Student: The target is an EthD domain-containing protein: MAGGQVIVAYPRKEGYKFNKEYYLSTHMPLAAKHWKKHGMKSYTVTELSADGPYTYSVVIEFESAEGWGAAATDPNTKDVMEDVPNFSSEQPILISGGVISRETV

The starting antibody Fv, numbered sequentially along each chain, is: VH: EVQLVQSGAEVKKPGSSVKVSCKASGGTLSGYAVSWVRQAPGQGLEWMGVINTLFGTTAYAQKFQGRVTITADESTSTAYMELSSLRSEDTAVYYCARGYQRLFSGSLAYWGQGTLVTVSS VL: NFMLTQPHSVSESPGKTVTISCTRSSGSLLLLYVQWYQQRPGSAPTTVIYEDNKRPSGVPDRFSGSIDSSSNSASLTISGLKTEDEADYYCQSTLFGGYHFVFGGGTKLTVL

Predicted starting complex, target first:
Amino acid sequence: MAGGQVIVAYPRKEGYKFNKEYYLSTHMPLAAKHWKKHGMKSYTVTELSADGPYTYSVVIEFESAEGWGAAATDPNTKDVMEDVPNFSSEQPILISGGVISRETV
Amino acid sequence: EVQLVQSGAEVKKPGSSVKVSCKASGGTLSGYAVSWVRQAPGQGLEWMGVINTLFGTTAYAQKFQGRVTITADESTSTAYMELSSLRSEDTAVYYCARGYQRLFSGSLAYWGQGTLVTVSS
Amino acid sequence: NFMLTQPHSVSESPGKTVTISCTRSSGSLLLLYVQWYQQRPGSAPTTVIYEDNKRPSGVPDRFSGSIDSSSNSASLTISGLKTEDEADYYCQSTLFGGYHFVFGGGTKLTVL
Repeated sequence: MAGGQVIVAYPRKEGYKFNKEYYLSTHMPLAAKHWKKHGMKSYTVTELSADGPYTYSVVIEFESAEGWGAAATDPNTKDVMEDVPNFSSEQPILISGGVISRETV
Repeated sequence: EVQLVQSGAEVKKPGSSVKVSCKASGGTLSGYAVSWVRQAPGQGLEWMGVINTLFGTTAYAQKFQGRVTITADESTSTAYMELSSLRSEDTAVYYCARGYQRLFSGSLAYWGQGTLVTVSS
Repeated sequence: NFMLTQPHSVSESPGKTVTISCTRSSGSLLLLYVQWYQQRPGSAPTTVIYEDNKRPSGVPDRFSGSIDSSSNSASLTISGLKTEDEADYYCQSTLFGGYHFVFGGGTKLTVL
């Protein structure tokens, strides 16, 4: 069972700002541009329920569990991380791990 | 080249407030982030907070949360920092600083000359 | 939150080379840029290195910056030291997402 995931979520705070168009058209393509060589396969952006503690999330699929580790050492990743204030008033959380099961029901 | 010009030195009593201004000339603050950094006598630089003029939103260092308010007036290219409930340990030089790029970056490019705020009874 | 640790002071002779370190206590320096600021006595800080290793216009090329991933540290190197380089030097980085700035404690450089 191969694969890795990165999950990024943006907190819901009173008065938060999130530029969805910039995120989809500029930020995520910037991330994909730099992380494809590290095995980034796909990403899924979600506008989260208004009653929850987060506003937007992305789940990023990597070909291997080591993909995020490789991406995190790429100098270009600093440009992806530093771009966050250009679309989000809130600092996100980032969590990562290896995929241990993927099932279809 | 942009210059940041700050308001003059102030002497304040404990428990009062101070509001320091930072005006851009030869450039603008619009679309830039403006940080406030202080330096107590003989001490290092201490980041207080930032205003992101793109969104009009602020972030503050936890130490100053609840006492600091950072604002900007883009029509006059002026940022402000107000610190309330002053104590003697708030005696410091207060600097404003702006980034290199209209979009936010993690660097400070242009610094104001500093404003000495002295808190004494 | 994290700390940036710098040596309290360094000294070196004119014409020589000095290196000032900046070590991050937790989290990787590889994810976020490091800046360096020079502050002469009685003056506001000025930027000598941004984005790890870039020099602003007007900063001489004898100033250079680098990152060492194995020690989770950044370095400012000043070659061909001049008496005018005598100043306090601060490193700075951010928390994830670039909003919160953290300064190192500062290093006093003496040129003797």

Tutor: All structures and binding outcomes here are computed predictions, untested by experiment.

Student: The first trial is VL L29D, at a leucine whose backbone hydrogen-bonds to target K78. Does it improve predicted binding?

Tutor: No, it makes it worse, so the starting design remains the running best. No reliable bound structure emerges, and a backbone bond alone doesn't explain why this side chain matters.

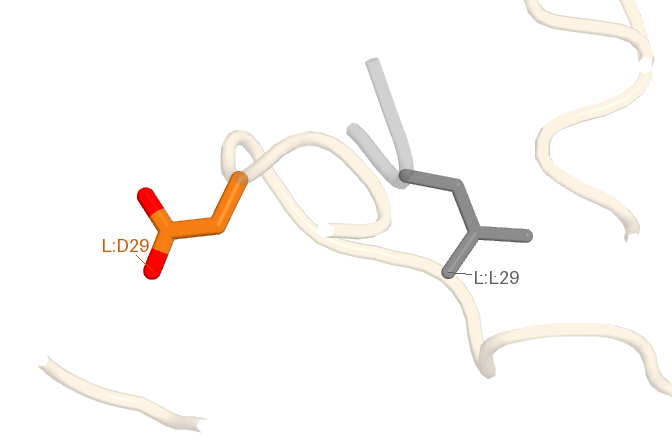
VL L29D laid onto the earlier pose, old side chain gray and new orange, with no target residue (blue in close-ups) near enough to draw. In every panel, a dashed line is a polar contact in that particular model; only those that persist from model to model count as bonds in the text.

Student: VL Y99 rests against target P85 and S89. Tell me whether VL Y99R leaves predicted binding better or worse than the running best.

Tutor: Worse, and the binder's placement becomes uncertain. A flexible, charged arginine probably covers proline less well than a flat ring does.

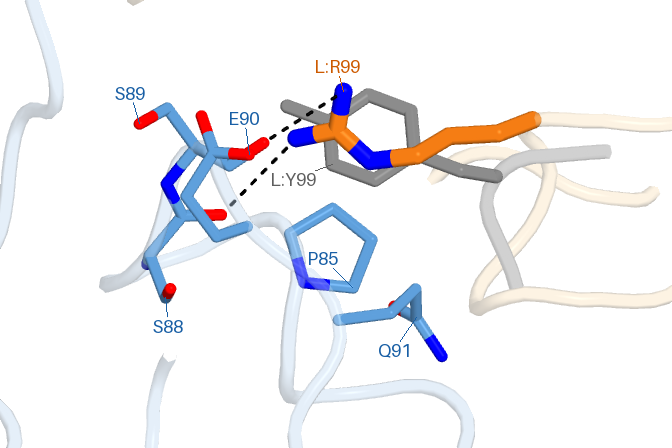
VL Y99R with target P85, S88, S89, E90 and Q91.

Student: VH Q101, in CDR-H3, has no consistent target contact. Where does VH Q101K stand relative to the running best?

Tutor: Ahead in predicted binding, so it is carried forward. The lysine grazes target E82, and VL Y33 gains packing against target D79. A positive charge plausibly suits this acidic helix.

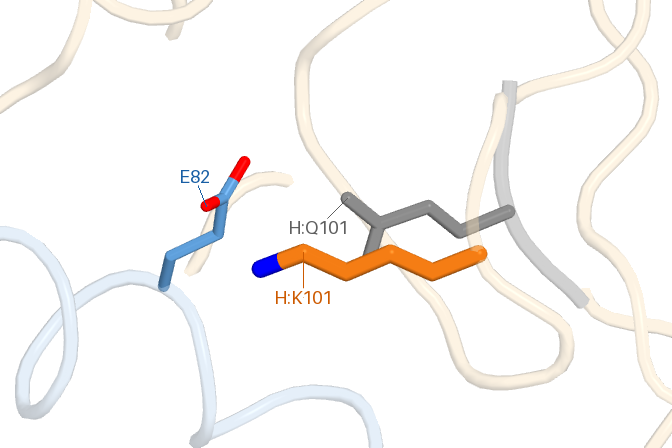
VH Q101K with target E82.

Student: Does VH K101N, replacing that lysine beside target E82, reduce predicted binding?

Tutor: Yes, it does. Asparagine makes no lasting contact. Both neutral amides trail lysine, which supports charge attraction as the reason.

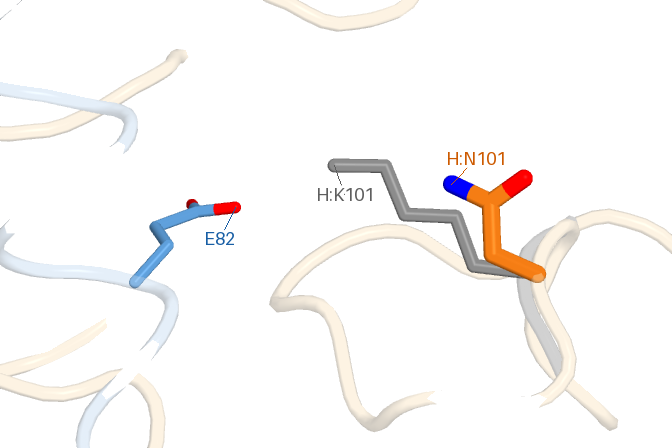
VH K101N with target E82.

Student: VL L31, in CDR-L1, sits against target A72. Does VL L31D improve predicted binding?

Tutor: No, it makes it far worse, with no dependable pose. Burying a carboxylate against alanine is probably costly, especially near an acidic helix.

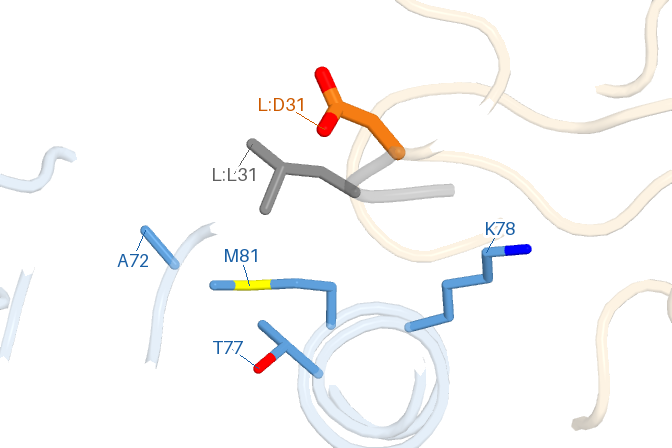
VL L31D with target A72, T77, K78 and M81.

Student: In the running best, VL Y99 touches target P85 and S89 and also hydrogen-bonds to the S88 backbone. Is VL Y99R better or worse in this background?

Tutor: Far worse in predicted binding, again without a convincing complex. The ring and its hydroxyl both seem hard to replace.

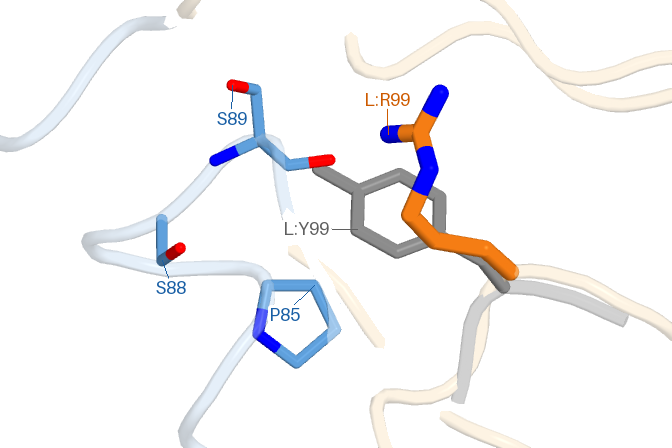
VL Y99R with target P85, S88 and S89.

Student: VH L103 lies against target Y22 and N86, and VL L31 against target A72. Where does VH L103K + VL L31G stand?

Tutor: About level with the running best in predicted binding, so neither is kept. The lysine forms a salt bridge with target D83 and still meets N86, while the glycine loses target A72 and only brushes K78 and M81. A gain and a loss may cancel.

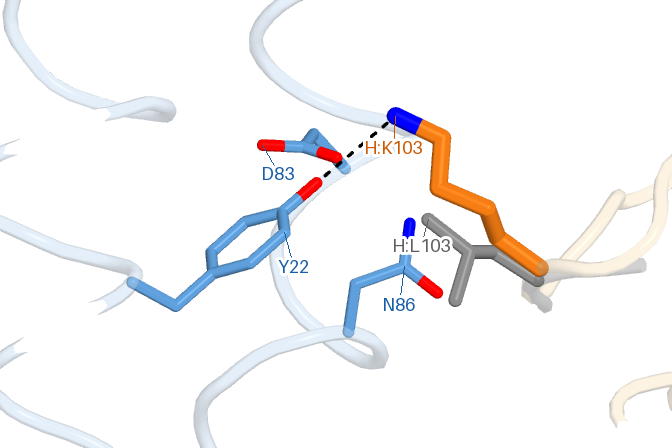
VH L103K with target Y22, D83 and N86.

Student: Does VL L31Y, at that same leucine on target A72, reduce predicted binding?

Tutor: Yes, it reduces it. Tyrosine still touches A72, so the contacts don't explain the drop. Leucine's shape may simply fit better.

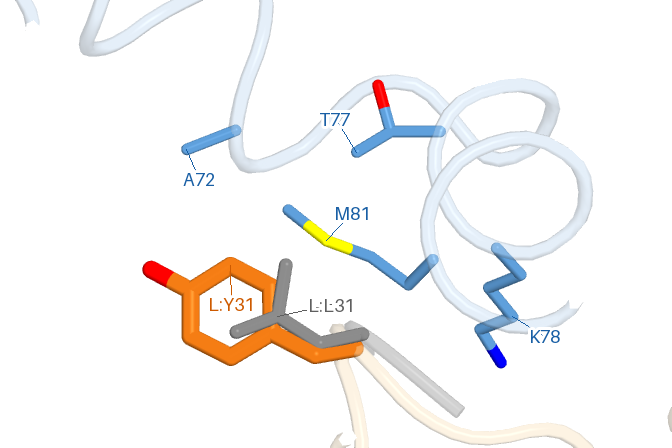
VL L31Y with target A72, T77, K78 and M81.

Student: VH L54 skims target N86, while VL D52 lies against target K78 and forms a salt bridge with it. Does VH L54T + VL D52W improve predicted binding?

Tutor: No, it makes it far worse, and the binder cannot be placed reliably. Trading a charge pair for a bulky indole is a likely cause, though the two mutations aren't separated.

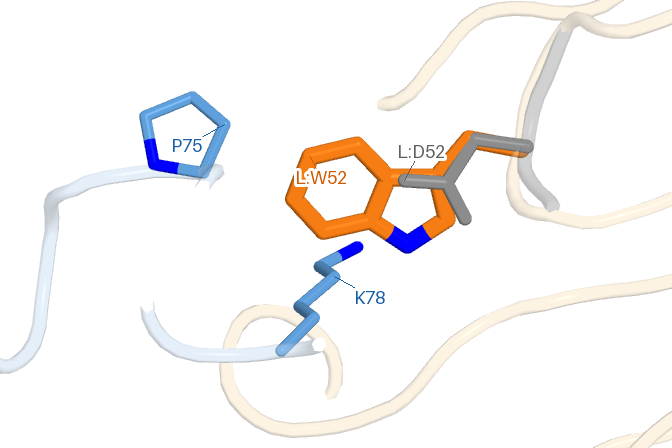
VL D52W laid onto the earlier pose, with target P75 and K78.

Student: VL L30 contacts target T73. Tell me whether VL L30W leaves binding better or worse.

Tutor: Neither; predicted binding looks about equal, and leucine stays. Tryptophan leans on target M81 instead, apparently exchanging one contact for another of similar value.

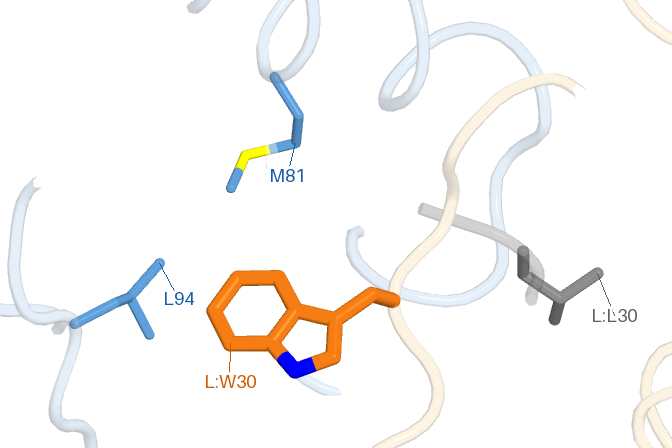
VL L30W with target M81 and L94, the old binder laid onto the new pose.

Student: VH L103 meets target Y22 and N86, and VL G98 just reaches target P85. Where does VH L103K + VL G98T stand?

Tutor: Far ahead in predicted binding, making it the running best. The lysine hydrogen-bonds to target Y22, pairs with D83 and still lies against N86. The threonine packs against target Q91, although VL F96 loses its packing there and VL Y99 loses target S89. The new contacts probably outweigh those losses, but this trial cannot divide the credit.

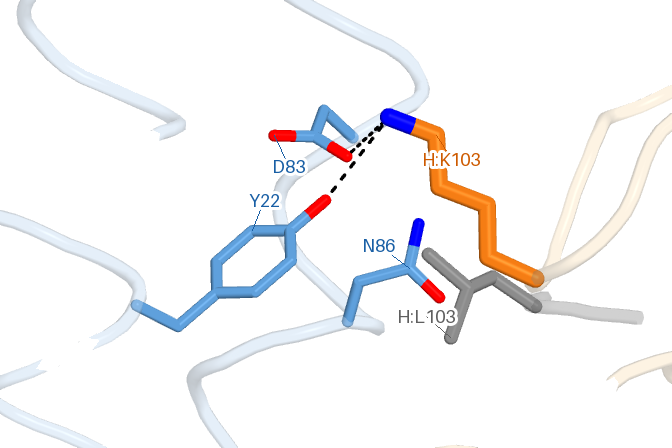
VH L103K with target Y22, D83 and N86.

Student: VH F104 covers target P85 and bonds through its own backbone to N86, while VL D52 pairs with target K78. Does VH F104L + VL D52S reduce predicted binding?

Tutor: Yes, greatly, leaving no trustworthy pose. Losing either the ring on proline or the salt bridge could be responsible. Both trials replacing VL D52 fare very badly, but each includes another mutation.

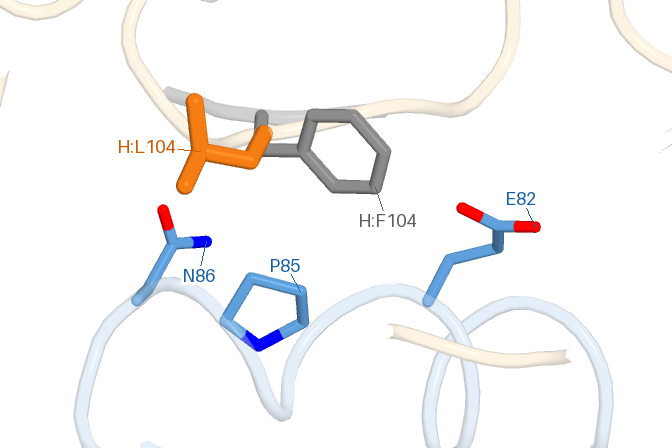
VH F104L with target E82, P85 and N86.

Student: The VL L32 backbone bonds to target K78. VL F96 nestles against target M81 and P92, with its backbone bonded to Q91. Does VL L32F + VL F96A improve predicted binding?

Tutor: No, it makes it worse. VL F32 keeps its bond, but the alanine retains only target M81, and VH N52 loses a hydrogen bond to target N86. Poorer coverage of the hydrophobic patch is plausibly the cause, though not isolated.

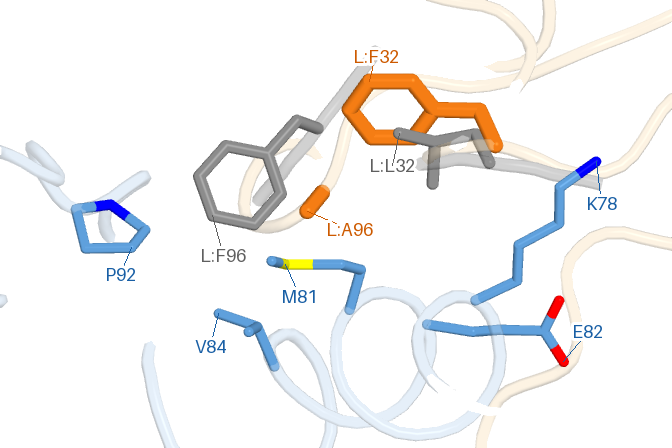
VL L32F + VL F96A with target K78, M81, E82, V84 and P92.

Student: VH K103 engages target Y22, D83 and N86. Tell me whether VH K103I leaves predicted binding better or worse.

Tutor: Far worse. Isoleucine touches Y22 and N86 but offers neither the hydrogen bond nor the salt bridge. VH N52 also loses its bond to target N86, while VH F104 gains contact with target E82. This single mutation suggests that lysine's charged tip supplies something packing alone cannot.

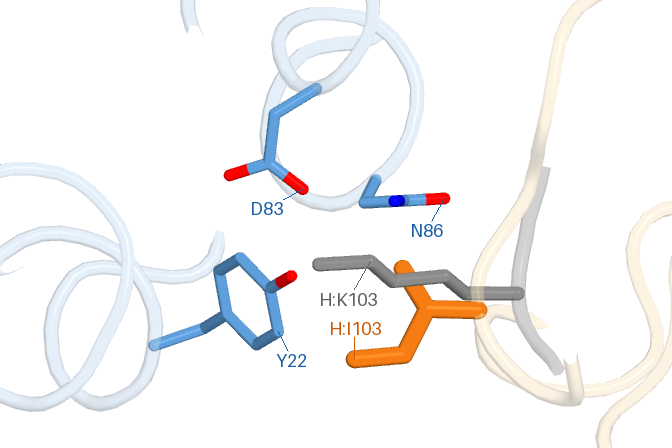
VH K103I with target Y22, D83 and N86.

Student: VH F55 lies across target N19, N86 and F87, and VL L95 grazes target Q91. Where does VH F55S + VL L95G stand?

Tutor: Behind the running best in predicted binding. Neither new residue holds a contact. VH F104 picks up target E82, but VH N52 loses its bond to target N86, and VH K103 its bridge to target D83. The missing ring may matter most, since the leucine made so little contact.

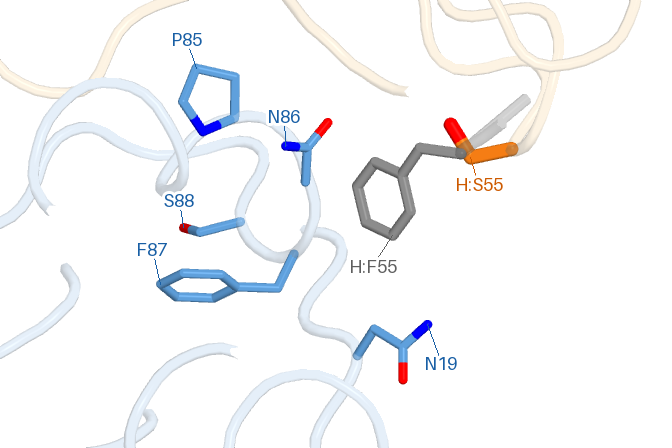
VH F55S with target N19, P85, N86, F87 and S88.

Student: VH K103 bonds to target Y22 and D83, while VL G97 lightly contacts target V84, P85 and E90 through P92. Does VH K103F + VL G97S reduce predicted binding?

Tutor: Yes, sharply, and no clear binding mode remains. Phenylalanine cannot make lysine's polar bonds, and serine may crowd a space that suits glycine. Either or both could contribute.

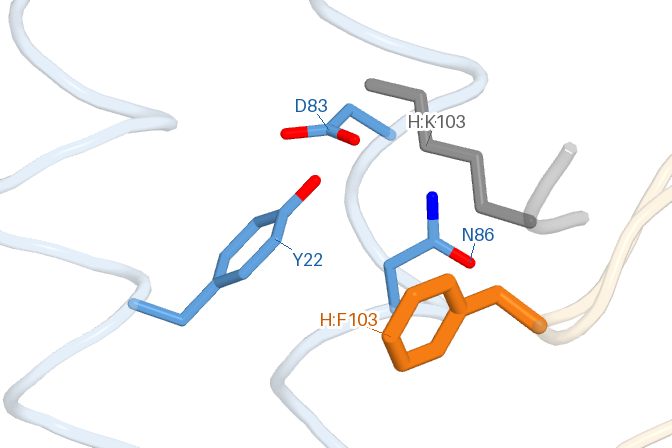
VH K103F with target Y22, D83 and N86.

Student: VH L54, in CDR-H2, now has no persistent target contact. Does VH L54F improve predicted binding?

Tutor: Yes, and it becomes the running best. The ring reaches target Y22 and N86. VH K103 gains packing against target Y22 but loses its salt bridge with D83, so fuller coverage around Y22 appears to outweigh that charge pair.

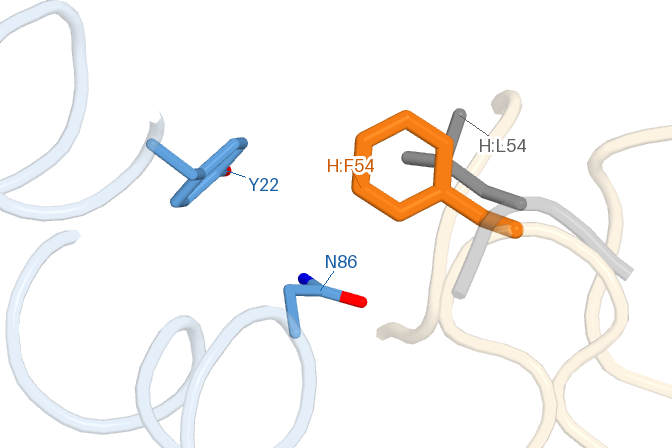
VH L54F with target Y22 and N86.

Student: Which design ranks best overall?

Tutor: The one carrying VH L54F + VH Q101K + VH L103K + VL G98T. Its interface is confidently modelled, and its predicted binding is far better than the starting design's: VH: EVQLVQSGAEVKKPGSSVKVSCKASGGTLSGYAVSWVRQAPGQGLEWMGVINTFFGTTAYAQKFQGRVTITADESTSTAYMELSSLRSEDTAVYYCARGYKRKFSGSLAYWGQGTLVTVSS VL: NFMLTQPHSVSESPGKTVTISCTRSSGSLLLLYVQWYQQRPGSAPTTVIYEDNKRPSGVPDRFSGSIDSSSNSASLTISGLKTEDEADYYCQSTLFGTYHFVFGGGTKLTVL

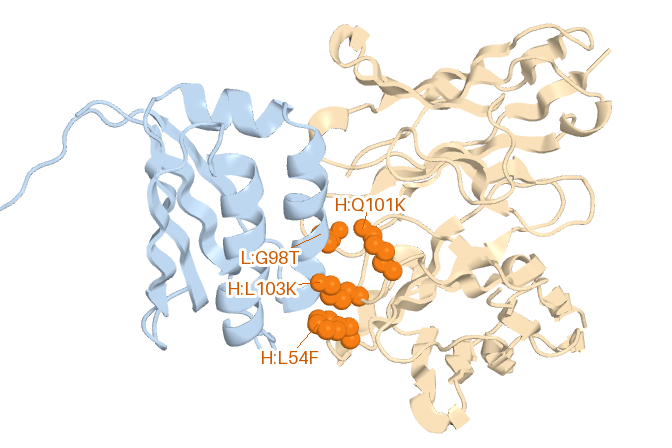
The whole final complex, target pale blue and binder pale orange, with side chains that differ from the start as orange spheres.

Student: What does this target want from a binder?

Tutor: The predictions favor a binder that follows the target's helical stretch from K78 to F87 and the loop beyond it, matching charges and covering exposed side chains with rings. Single mutations support lysine at VH 101 near target E82, lysine at VH 103 and phenylalanine at VH 54 around target Y22 and N86, leucine at VL 31 on target A72, and tyrosine at VL 99 on target P85.

Paired mutations suggest, less firmly, keeping phenylalanines at VH 55, VH 104 and VL 96, aspartate at VL 52 opposite target K78, threonine at VL 98 against target Q91, and glycine at VL 97.

VL 30 tolerates either leucine or tryptophan. The predictions disfavor aspartate at VL 29 or VL 31, tyrosine at VL 31, arginine at VL 99, neutral amides at VH 101, and purely hydrophobic side chains at VH 103.